Researcher: The target is the anti-sigma F factor antagonist: MKIEFQKKSSALIVKIQGEIDHHCAAIIREKIEKEYQKSDTKNLVFDFEFVTFMDSSGIGMVIGRYKNVLAYGGKTAVVNANEKVSKIFQMAGMQKIIPQYQSVAEALQQMGGVKNAV

The starting design is an antibody Fv: VH: QVQLVQSGAEVKKPGSSVKVSCKASGGSLRDLIISWVRQAPGQGLEWMGWINIYAGLTNYAQKFQGRVIITADESSNTAYMELNSLKSEDTAVYYCAKEVLIFEDDDDGHYFSALGIWGQGTMVTVSS VL: DIVLTQTPLSLPVSLGDQASISCRSSQSLLQGFFGTFLHWYLQKPGQSPKLLIYKVSNRASGVPDRFSGSGSGTDFTLKISRVEAEDLGVYFCSQSLFSPPETFGAGTKLELK

This is the structural model for those sequences.
């Protein structure tokens, strides 16, 4: 499991490679919390391009970061998830609070302004 | 405590459209997820779609795709559901309801979604 | 779509009776350690539905303790230990795990004999 950070357009982009399971989820959470506090960003984007597997602990980690980001007035999005990971993420209606996009660029574009959902 | 107040009853002809309003009080609409549910006379409940203004998201049930438009106006703190090309089978009470978003504090990142606060309902009658 | 099957569709009772209503899901409603996304609503005559029980067994605010929910996976039960006049109406189960769409059972009408 590898994790990388990039700051872009007032968002922290978190790129994760490998499997997100019970053990890795706690490590990922700690690293994101430290980097988010350091950055002068409000928004968070998970780039799951190279995420091969995610269990309920990984989902909990993502929702926990959403809750923290929301407390600072920020938005959270997921990009580049494969079909298997995307389905897991849609369970329990999580697409209602954390949108999925096809790219980082698309996510940043959608986060850059207020849009009515029509 | 959030309250949802809906617009009054409407009588419509087949082929026309209806737009039902749902005004929130005691909280900002941007912090809510609003679902729309209908109930035909003597029938059960049927989910139509939802809106999350803060995230900029909507979703519609497949049955209503192409006929329903769910919108909101943050300045008036009001959500809307518009149903087009009305038929007699669209005669129903239309409800807006607030999703309950609960993050369980005994486990990190738990998410709970159910319809906790309901508007009073809007009767829409479609007849010739 | 997830089908929720309620039985019975009509439940005649006398006041003070114990009542039991079943809901069966076409698929498991359990999502790991997040719990089970099965809820119960009560619609009293002339009123909008109100949330009664969430996540199988948790009573919503203001719901008396004579209401209890139980079950797991695909099979769920709502019990009323002593039926009171204010409990009469139509009971719906619903699931929020799989969306779109969230789905409801057909309802169980609790009515006086």
């Amino acid at each position: 499991m590898k994790i990388e950070f990039q700051k872009k357009s007032s968002a922290l982009i978190v790129k994760i490679q490998g499997e997100i399971d019970h053990h890795c989820a706690a490590i990922i959470r700690e690293k994101i919390e430290k980097e988010y506090q350091k950055s002068d960003t409000k928004n968070l984007v998970f780039d799951f391009e190279f995420v091969t597997f995610m269990d309920s602990s990984g989902i909990g980690m993502v929702i926990g970061r959403y809750k923290n980001v929301l407390a600072y007035g920020g938005k959270t999005a997921v990009v580049n998830a494969n079909e298997k990971v995307s389905k897991i993420f849609q369970m329990a209606g999580m697409q209602k609070i954390i949108p999925q996009y096809q790219s980082v660029a698309e996510a940043l574009q959608q986060m850059g302004g207020v849009k009515n959902a029509v | 405590q959030v309250q949802l107040v809906q617009s009054g009853a409407e009588v419509k002809k087949p082929g026309s459209s209806v737009k039902v309003s749902c005004k929130a009080s005691g909280g900002s609409l941007r912090d809510l997820i609003i679902s729309w549910v209908r109930q035909a006379p003597g029938q059960g409940l049927e989910w139509m779609g939802w809106i999350n203004i803060y995230a900029g998201l909507t979703n519609y049930a497949q049955k209503f795709q192409g006929r329903v438009i769910i919108t909101a106006d943050e300045s008036s703190n009001t959500a809307y559901m518009e149903l087009n090309s009305l038929k007699s089978e669209d005669t129903a009470v239309y409800y807006c309801a607030k999703e309950v978003l609960i993050f369980e504090d005994d486990d990190d990142g738990h998410y709970f979604s159910a319809l906790g606060i309901w508007g009073q309902g809007t009767m829409v009658t479609v007849s010739s | 779509d997830i089908v929720l099957t309620q039985t019975p569709l009509s439940l005649p009772v006398s006041l003070g009776d114990q009542a039991s209503i079943s809901c069966r899901s076409s698929q498991s409603l359990l999502q790991g350690f997040f719990g089970t996304f099965l809820h119960w609503y009560l619609q009293k005559p002339g009123q909008s539905p109100k949330l009664l029980i969430y996540k199988v067994s948790n009573r919503a605010s203001g719901v008396p303790d004579r209401f209890s929910g139980s079950g797991s996976g695909t099979d769920f039960t709502l019990k009323i230990s002593r039926v009171e006049a204010e409990d009469l109406g139509v009971y719906f189960c619903s699931q929020s795990l799989f969306s779109p769409p969230e789905t409801f059972g057909a309802g169980t009408k609790l009515e006086l004999k």

How does it sit on the target?

Modeller: It has no reliably predicted placement. All structures and binding outcomes here are computed, not measured. Numbering runs sequentially along each chain, not by an antibody scheme.

Researcher: The first candidate pairs heavy-chain S113K in CDR-H3 with light-chain F33I in CDR-L1, where no contacts can be assigned. Which binds more strongly, it or the start?

Modeller: The start is predicted to. The candidate's placement is also uncertain, so contacts offer no explanation.

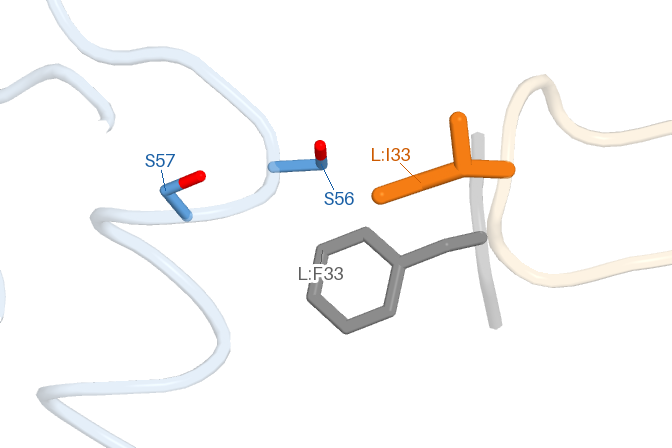
Light-chain F33I near target Ser56 and Ser57, with the old side chain gray, the new one orange and target residues blue. These views use one predicted model apiece and draw its polar contacts as dashes; the description keeps to bonds found in a majority of the models.

Researcher: Briefly, heavy-chain Y54F/E99W, in CDR-H2 and CDR-H3, and binding?

Modeller: Predicted binding is impaired. A hydroxyl and a negative charge are removed, but without a settled position I cannot say which matters.

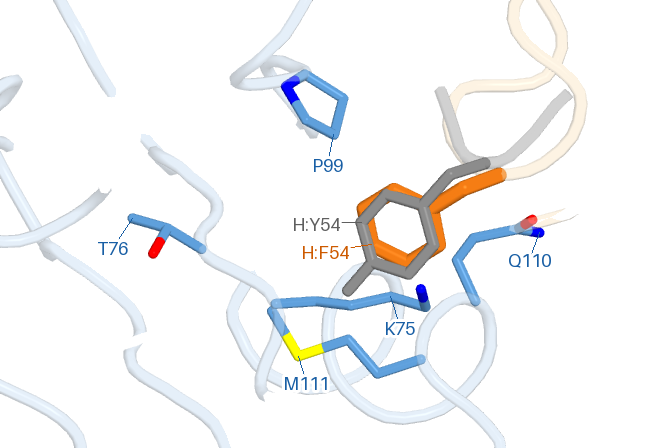
Heavy-chain Y54F near target Lys75, Thr76 and Pro99, with the old binder overlaid on the new pose.

Researcher: Tell me plainly whether heavy-chain D107P, in CDR-H3, helps or harms.

Modeller: Neither, really, in the prediction. Proline restricts the backbone, but the binder remains unplaced and we keep the start.

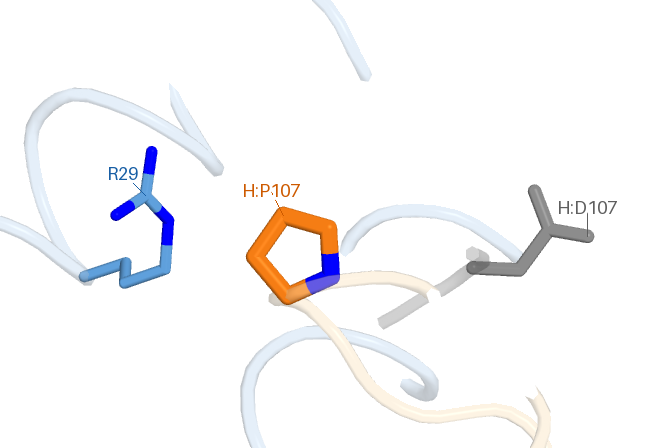
Heavy-chain D107P near target Arg29, with the old binder overlaid on the new pose.

Researcher: With heavy-chain N52F/G56S/Y111W and light-chain P100T, spanning CDR-H2, CDR-H3 and CDR-L3, would binding suffer?

Modeller: Yes, it is expected to. No dependable interface appears, so the cause is unclear.

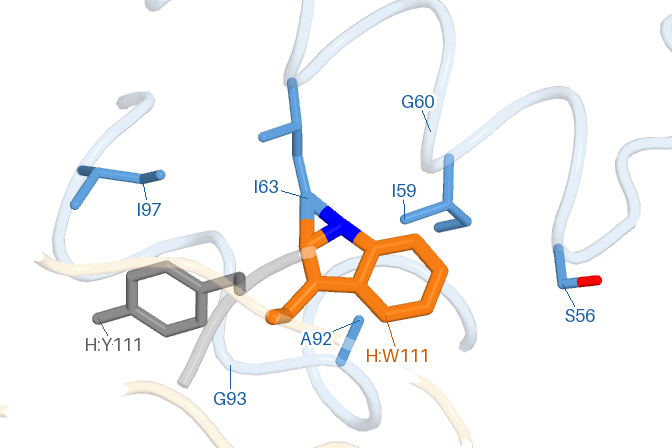
Heavy-chain Y111W near target Ile59, Ile63 and Ile97.

Researcher: Do heavy-chain I33D in CDR-H1 and light-chain L97F in CDR-L3 weaken the interaction?

Modeller: Yes, the modelled interaction weakens. Placement is still too uncertain to say why.

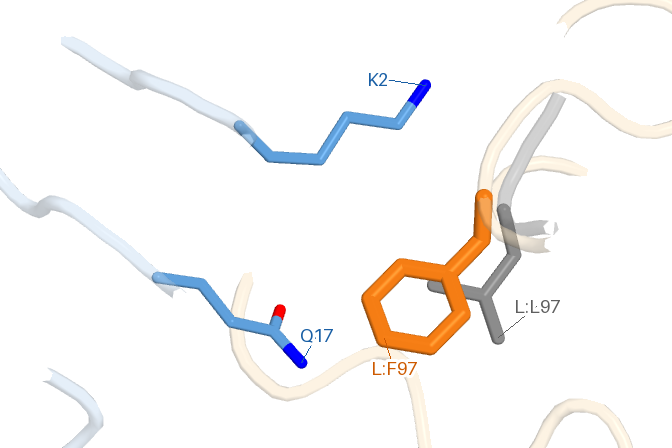
Light-chain L97F near target Lys2 and Gln17, with the old binder overlaid on the new pose.

Researcher: Rank heavy-chain H110L in CDR-H3 plus light-chain S99T in CDR-L3 against the start.

Modeller: The candidate appears stronger in the prediction and becomes the current lead. It has a defined position: heavy-chain Leu110 grazes target Ser56 and Gly60, and light-chain Thr99 brushes target Gln95. Leucine may suit that helical surface better than polar histidine, though neither mutation is isolated.

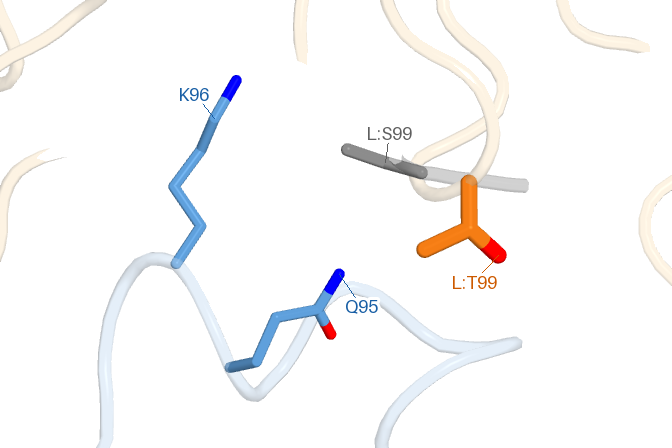
Light-chain S99T near target Gln95 and Lys96.

Researcher: Heavy-chain Ile53, in CDR-H2, lightly contacts target Asn116. What does I53A do to binding?

Modeller: Essentially nothing is predicted, so Ile53 stays. Alanine loses that contact, which suggests it matters little. Elsewhere, heavy-chain Asp108 gains a salt bridge to target Arg65, without a net benefit.

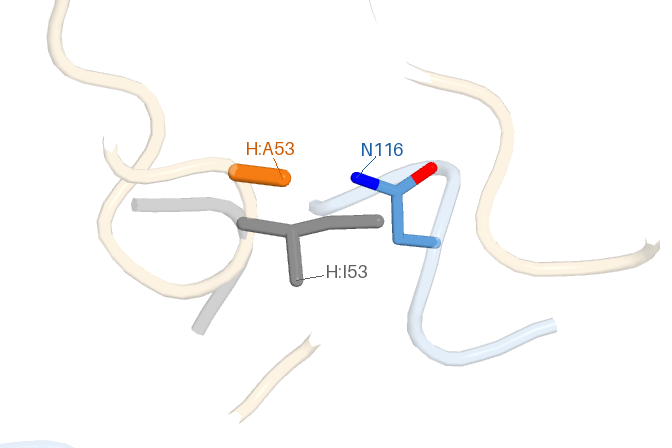
Heavy-chain I53A near target Asn116.

Researcher: Next is heavy-chain R30N/D106Q/G109M with light-chain F33L. Heavy-chain Arg30 rests on target Gly73 and hydrogen-bonds to its backbone, Asp106 skims target Lys67, and Gly109 makes a backbone hydrogen bond with target Gly60. Light-chain Phe33 lies against target Ser56. Help or harm?

Modeller: Harm, by the prediction, and the binder loses its defined position. Methionine may crowd the close approach to the target's helix, but any of these mutations could be responsible.

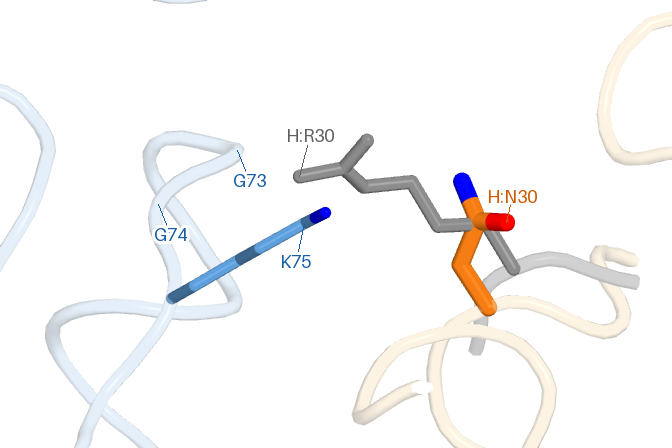
Heavy-chain R30N near target Gly73, Gly74 and Lys75.

Researcher: Consider heavy-chain D107P/Y111F/A114V with light-chain F98P. Heavy-chain Asp107 salt-bridges target Arg29, lies near the like-charged Glu33 and hydrogen-bonds through its backbone to Arg65. Heavy-chain Tyr111 meets target Ile63 and Ile97 and hydrogen-bonds to the Gly93 backbone, while heavy-chain Ala114 has no consistent partner. Light-chain Phe98 covers target Ala92 and Gly93, with a backbone hydrogen bond to Gln95. Would binding suffer?

Modeller: No, predicted binding improves, making this the current lead. In the heavy chain, Pro107 grazes target Gly64 and Lys67, Phe111 nestles against target Ile63, Gly93 and Ile97, and Val114 stays free. Light-chain Pro98 meets target Gln90, Met91 and Gly93. Heavy-chain Asp108 now engages target Met61 and Arg65, and heavy-chain Leu110 reaches target Ile59. Better nonpolar packing and relief of charge repulsion may both contribute.

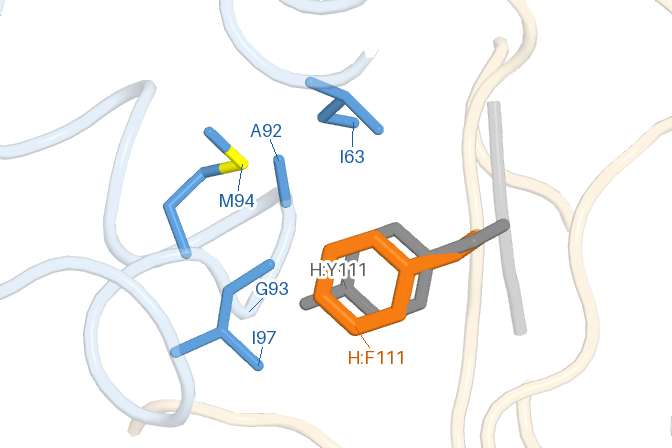
Heavy-chain Y111F near target Ile63, Gly93, Met94 and Ile97.

Researcher: Heavy-chain Gly109 now only brushes target Gly60 and Ile63. Does G109P weaken the interaction?

Modeller: No, the modelled interaction tightens greatly, and this is the current lead. Pro109 sits on target Gly64, where the lack of a side chain leaves room on the helix for a compact ring. Heavy-chain Pro107 and Asp108 both settle against target Arg29, and the Pro107 backbone hydrogen-bonds to target Arg65. Proline probably holds CDR-H3 in a shape that fits. Because the mutation comes alone, it earns the credit.

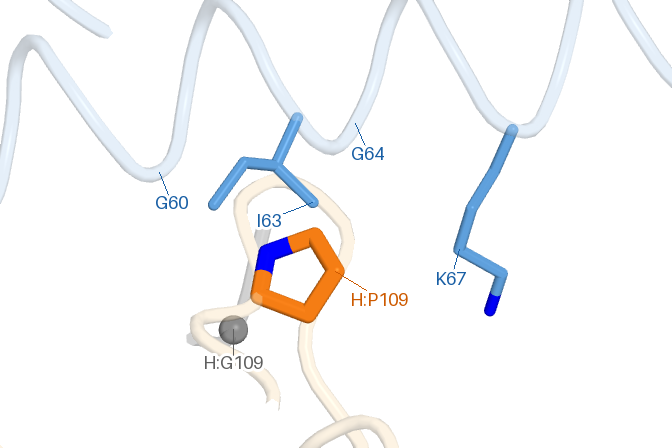
Heavy-chain G109P near target Gly60, Ile63, Gly64 and Lys67.

Researcher: Take heavy-chain Y54I/E99T/P107I/D108L. Tyr54 lies against target Leu70, Gly74 and Lys75 and hydrogen-bonds to the Gly73 and Gly74 backbones. Glu99 salt-bridges target Lys96, and Pro107 has the contacts just described. Asp108 contacts target Gly60 and Met61 and salt-bridges Arg29 and Arg65. Is the candidate or the current lead stronger?

Modeller: The current lead, by a wide predicted margin. The candidate has no reliable placement. Its side chains cannot replace the salt bridges or the tyrosine's hydrogen bonds, a plausible cause, though the losses cannot be weighed separately.

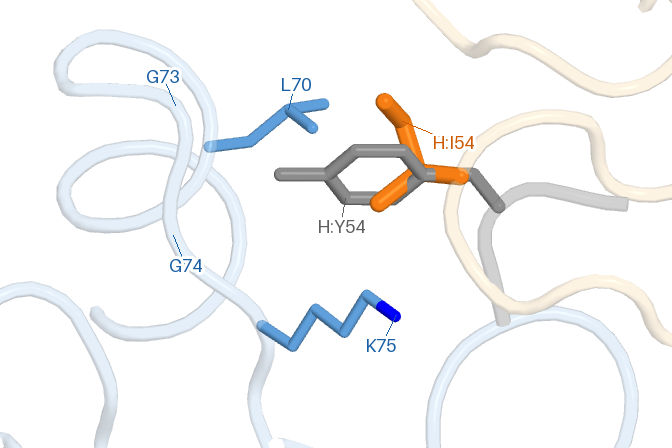
Heavy-chain Y54I near target Leu70, Gly73, Gly74 and Lys75.

Researcher: What about heavy-chain D108Y with light-chain P98Q? Asp108 pairs with those target arginines, while Pro98 contacts target Gln90, Met91 and Gly93 and makes a backbone hydrogen bond to Gln95.

Modeller: Predicted binding is severely impaired. Heavy-chain Tyr108 lies by target Ser56, and light-chain Gln98 finds no lasting partner. Heavy-chain Pro107 loses its arginine contacts, and Pro109 shifts from target Gly64 to Gly60. Both candidates that remove heavy-chain Asp108 fare badly, suggesting its charge anchors the loop, although both carry other mutations.

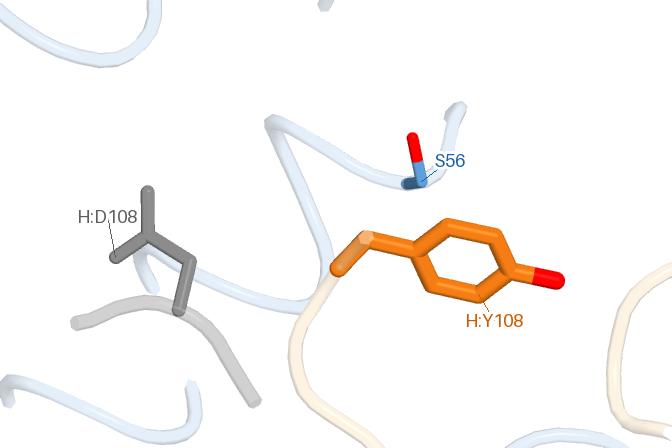
Heavy-chain D108Y near target Ser56, with the old binder overlaid on the new pose.

Researcher: Heavy-chain Phe111 contacts target Ile63, Gly93 and Ile97, while its neighbour Phe112 has no regular contact. Does F111Y/F112V help or harm?

Modeller: It harms predicted binding. Heavy-chain Tyr111 keeps the isoleucine contacts and hydrogen-bonds to the target's Gly93 backbone, while Val112 stays unengaged. Heavy-chain Tyr54 gains a bond to the target's Lys75 backbone, but heavy-chain Ser113 loses its hydrogen bond to target Lys96. Burying a hydroxyl may cost more than it returns, or Phe112 may support the loop's shape.

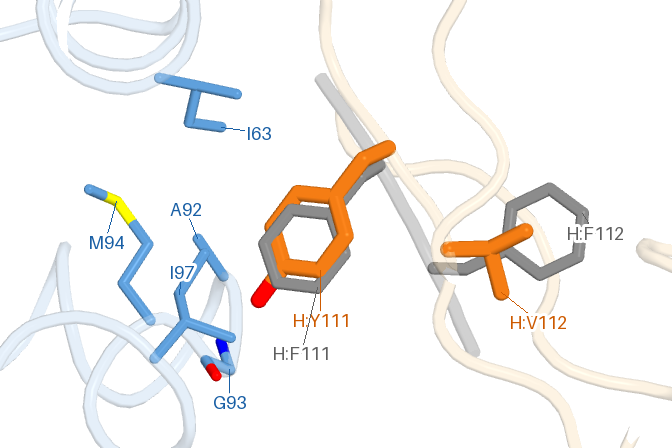
Heavy-chain F111Y/F112V near target Ile63, Gly93, Met94 and Ile97.

Researcher: Heavy-chain Thr58, in CDR-H2, skims target Ala117 and Val118, and Phe111 sits as before. Would binding suffer with heavy-chain T58L/F111L?

Modeller: Yes, it is expected to suffer greatly. Leu58 rests on target Asn116, while Leu111 keeps target Ile63 and Ile97 but loses Gly93. Leucine may fill this hydrophobic patch less well than a flat ring, though the pair leaves that uncertain.

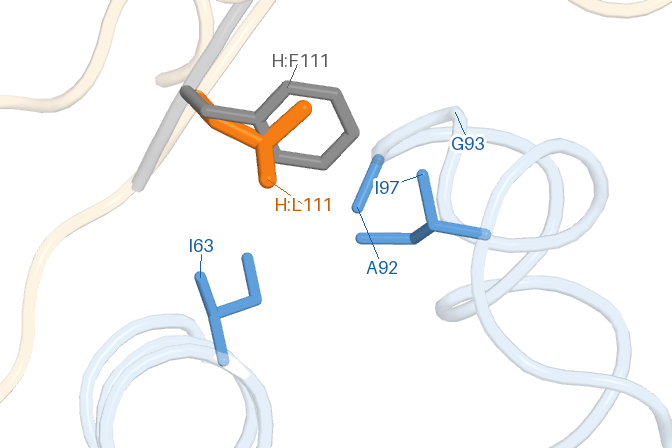
Heavy-chain F111L near target Ile63, Ala92, Gly93 and Ile97.

Researcher: Now heavy-chain L32F/T58L with light-chain L30Y/F33D. Heavy-chain Leu32 and light-chain Leu30, in the CDR1 loops, have no stable contacts. Heavy-chain Thr58 skims the target's tail, and light-chain Phe33 grazes target Ser56. Does the interaction weaken?

Modeller: No, it is predicted to tighten, and this becomes the current lead. Light-chain Asp33 sits against target Ser56 and hydrogen-bonds to it, while the other new residues make no lasting contact. Heavy-chain Phe111 adds target Met94, and heavy-chain Ile33 leaves target Lys96.

Aspartate may suit the serine better than the isoleucine or leucine tried there, but none comes alone. T58L is tolerated here, which points toward F111L as the previous candidate's problem.

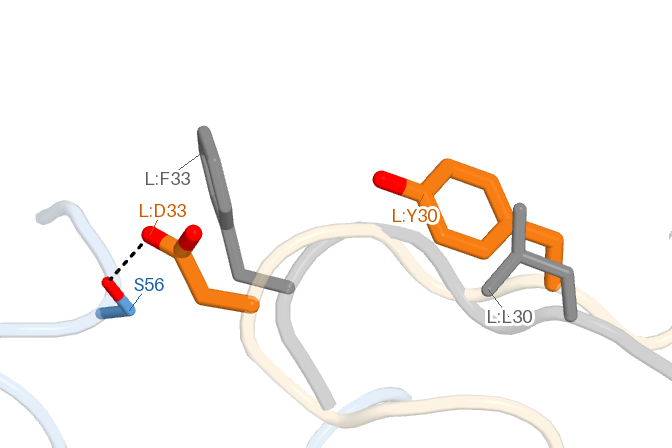
Light-chain F33D/L30Y, with target Ser56.

Researcher: Heavy-chain Asp31 in CDR-H1 and Asp106 in CDR-H3 have no consistent target partners. Rank D31N/D106S against the current lead.

Modeller: They look equivalent in the prediction, so the current lead stays. Heavy-chain Asn31 hydrogen-bonds to target Tyr66, and heavy-chain Ser106 remains free. These unpaired charges seem dispensable, and an added hydrogen bond need not bring a gain.

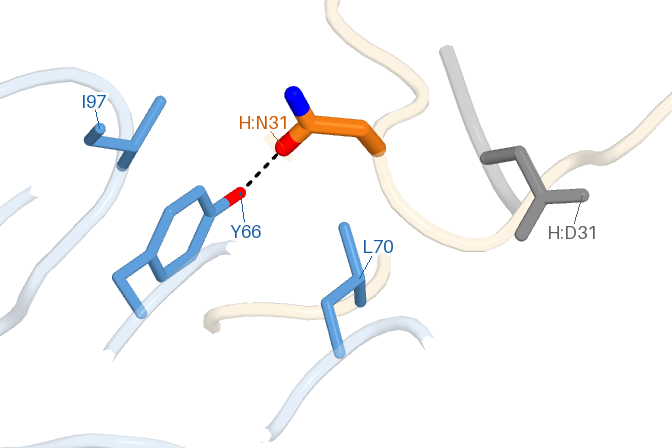
Heavy-chain D31N near target Tyr66, Leu70 and Ile97.

Researcher: In CDR-H3, heavy-chain Phe103 lies against target Ile63 and Lys67, and Leu110 against target Ser56 and Ile59. What does F103Q/L110Y do to binding?

Modeller: It sharply impairs predicted binding. Heavy-chain Gln103 hydrogen-bonds to target Lys67 but leaves Ile63, and heavy-chain Tyr110 only brushes target Ile59, Gly60 and Ile63. Heavy-chain Pro107 loses its bond to target Arg65, and Pro109 leaves target Gly64. Light-chain Gln31 reaches target Met91, and heavy-chain Arg30 moves away from the like-charged target Lys75, but neither compensates. Lost hydrophobic packing and a bulky tyrosine probably unseat the loop.

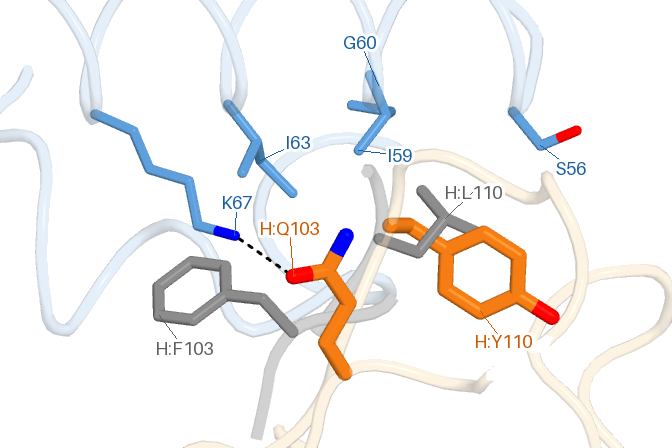
Heavy-chain L110Y/F103Q near target Ser56, Ile59, Gly60, Ile63 and Lys67.

Researcher: Which design is best overall?

Modeller: The one carrying heavy-chain L32F/T58L/D107P/G109P/H110L/Y111F/A114V and light-chain L30Y/F33D/F98P/S99T. It has a confidently modelled interface and far stronger predicted binding than the start.

Its sequence is: VH: QVQLVQSGAEVKKPGSSVKVSCKASGGSLRDFIISWVRQAPGQGLEWMGWINIYAGLLNYAQKFQGRVIITADESSNTAYMELNSLKSEDTAVYYCAKEVLIFEDDPDPLFFSVLGIWGQGTMVTVSS VL: DIVLTQTPLSLPVSLGDQASISCRSSQSLYQGDFGTFLHWYLQKPGQSPKLLIYKVSNRASGVPDRFSGSGSGTDFTLKISRVEAEDLGVYFCSQSLPTPPETFGAGTKLELK

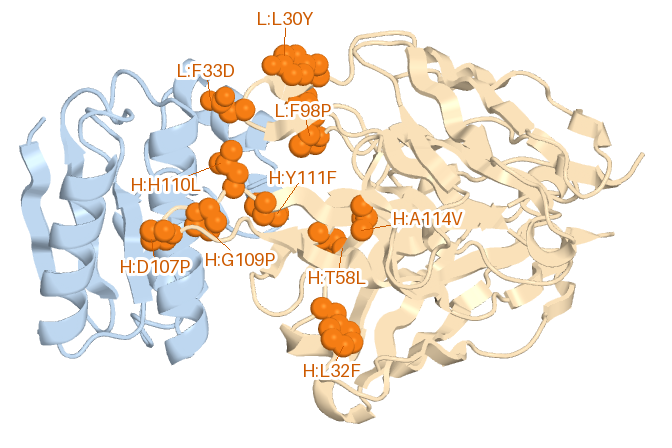
The final complex, with the target pale blue, the binder pale orange and side chains that differ from the start as orange spheres.

Researcher: What does this target want from a binder?

Modeller: The predictions favor a firmly shaped CDR-H3 against the target's helix from Ser56 to Lys67. The clearest evidence is for heavy-chain Pro109 over target Gly64. Beside it, they favor heavy-chain Pro107 and an acidic Asp108 for target Arg29 and Arg65, then nonpolar heavy-chain Phe103, Leu110 and Phe111 for the patch formed by target Ile59, Ile63, Met94 and Ile97.

Around that core, heavy-chain Glu99 supplies a negative charge for target Lys96, which heavy-chain Trp50, Asn52, Leu57 and Ser113 also engage. Heavy-chain Tyr54 offers a ring and hydroxyl to the target's Gly73–Gly74 loop. Light-chain Phe34 and Pro98 provide nonpolar cover around target Met91, and light-chain Asp33 gives target Ser56 a polar partner.

The predictions disfavor removing the paired acids, putting polar groups on the hydrophobic patch, or shrinking heavy-chain Phe111, even when a new hydrogen bond appears. Most of those lessons come from combined mutations, so they are less certain for any single position.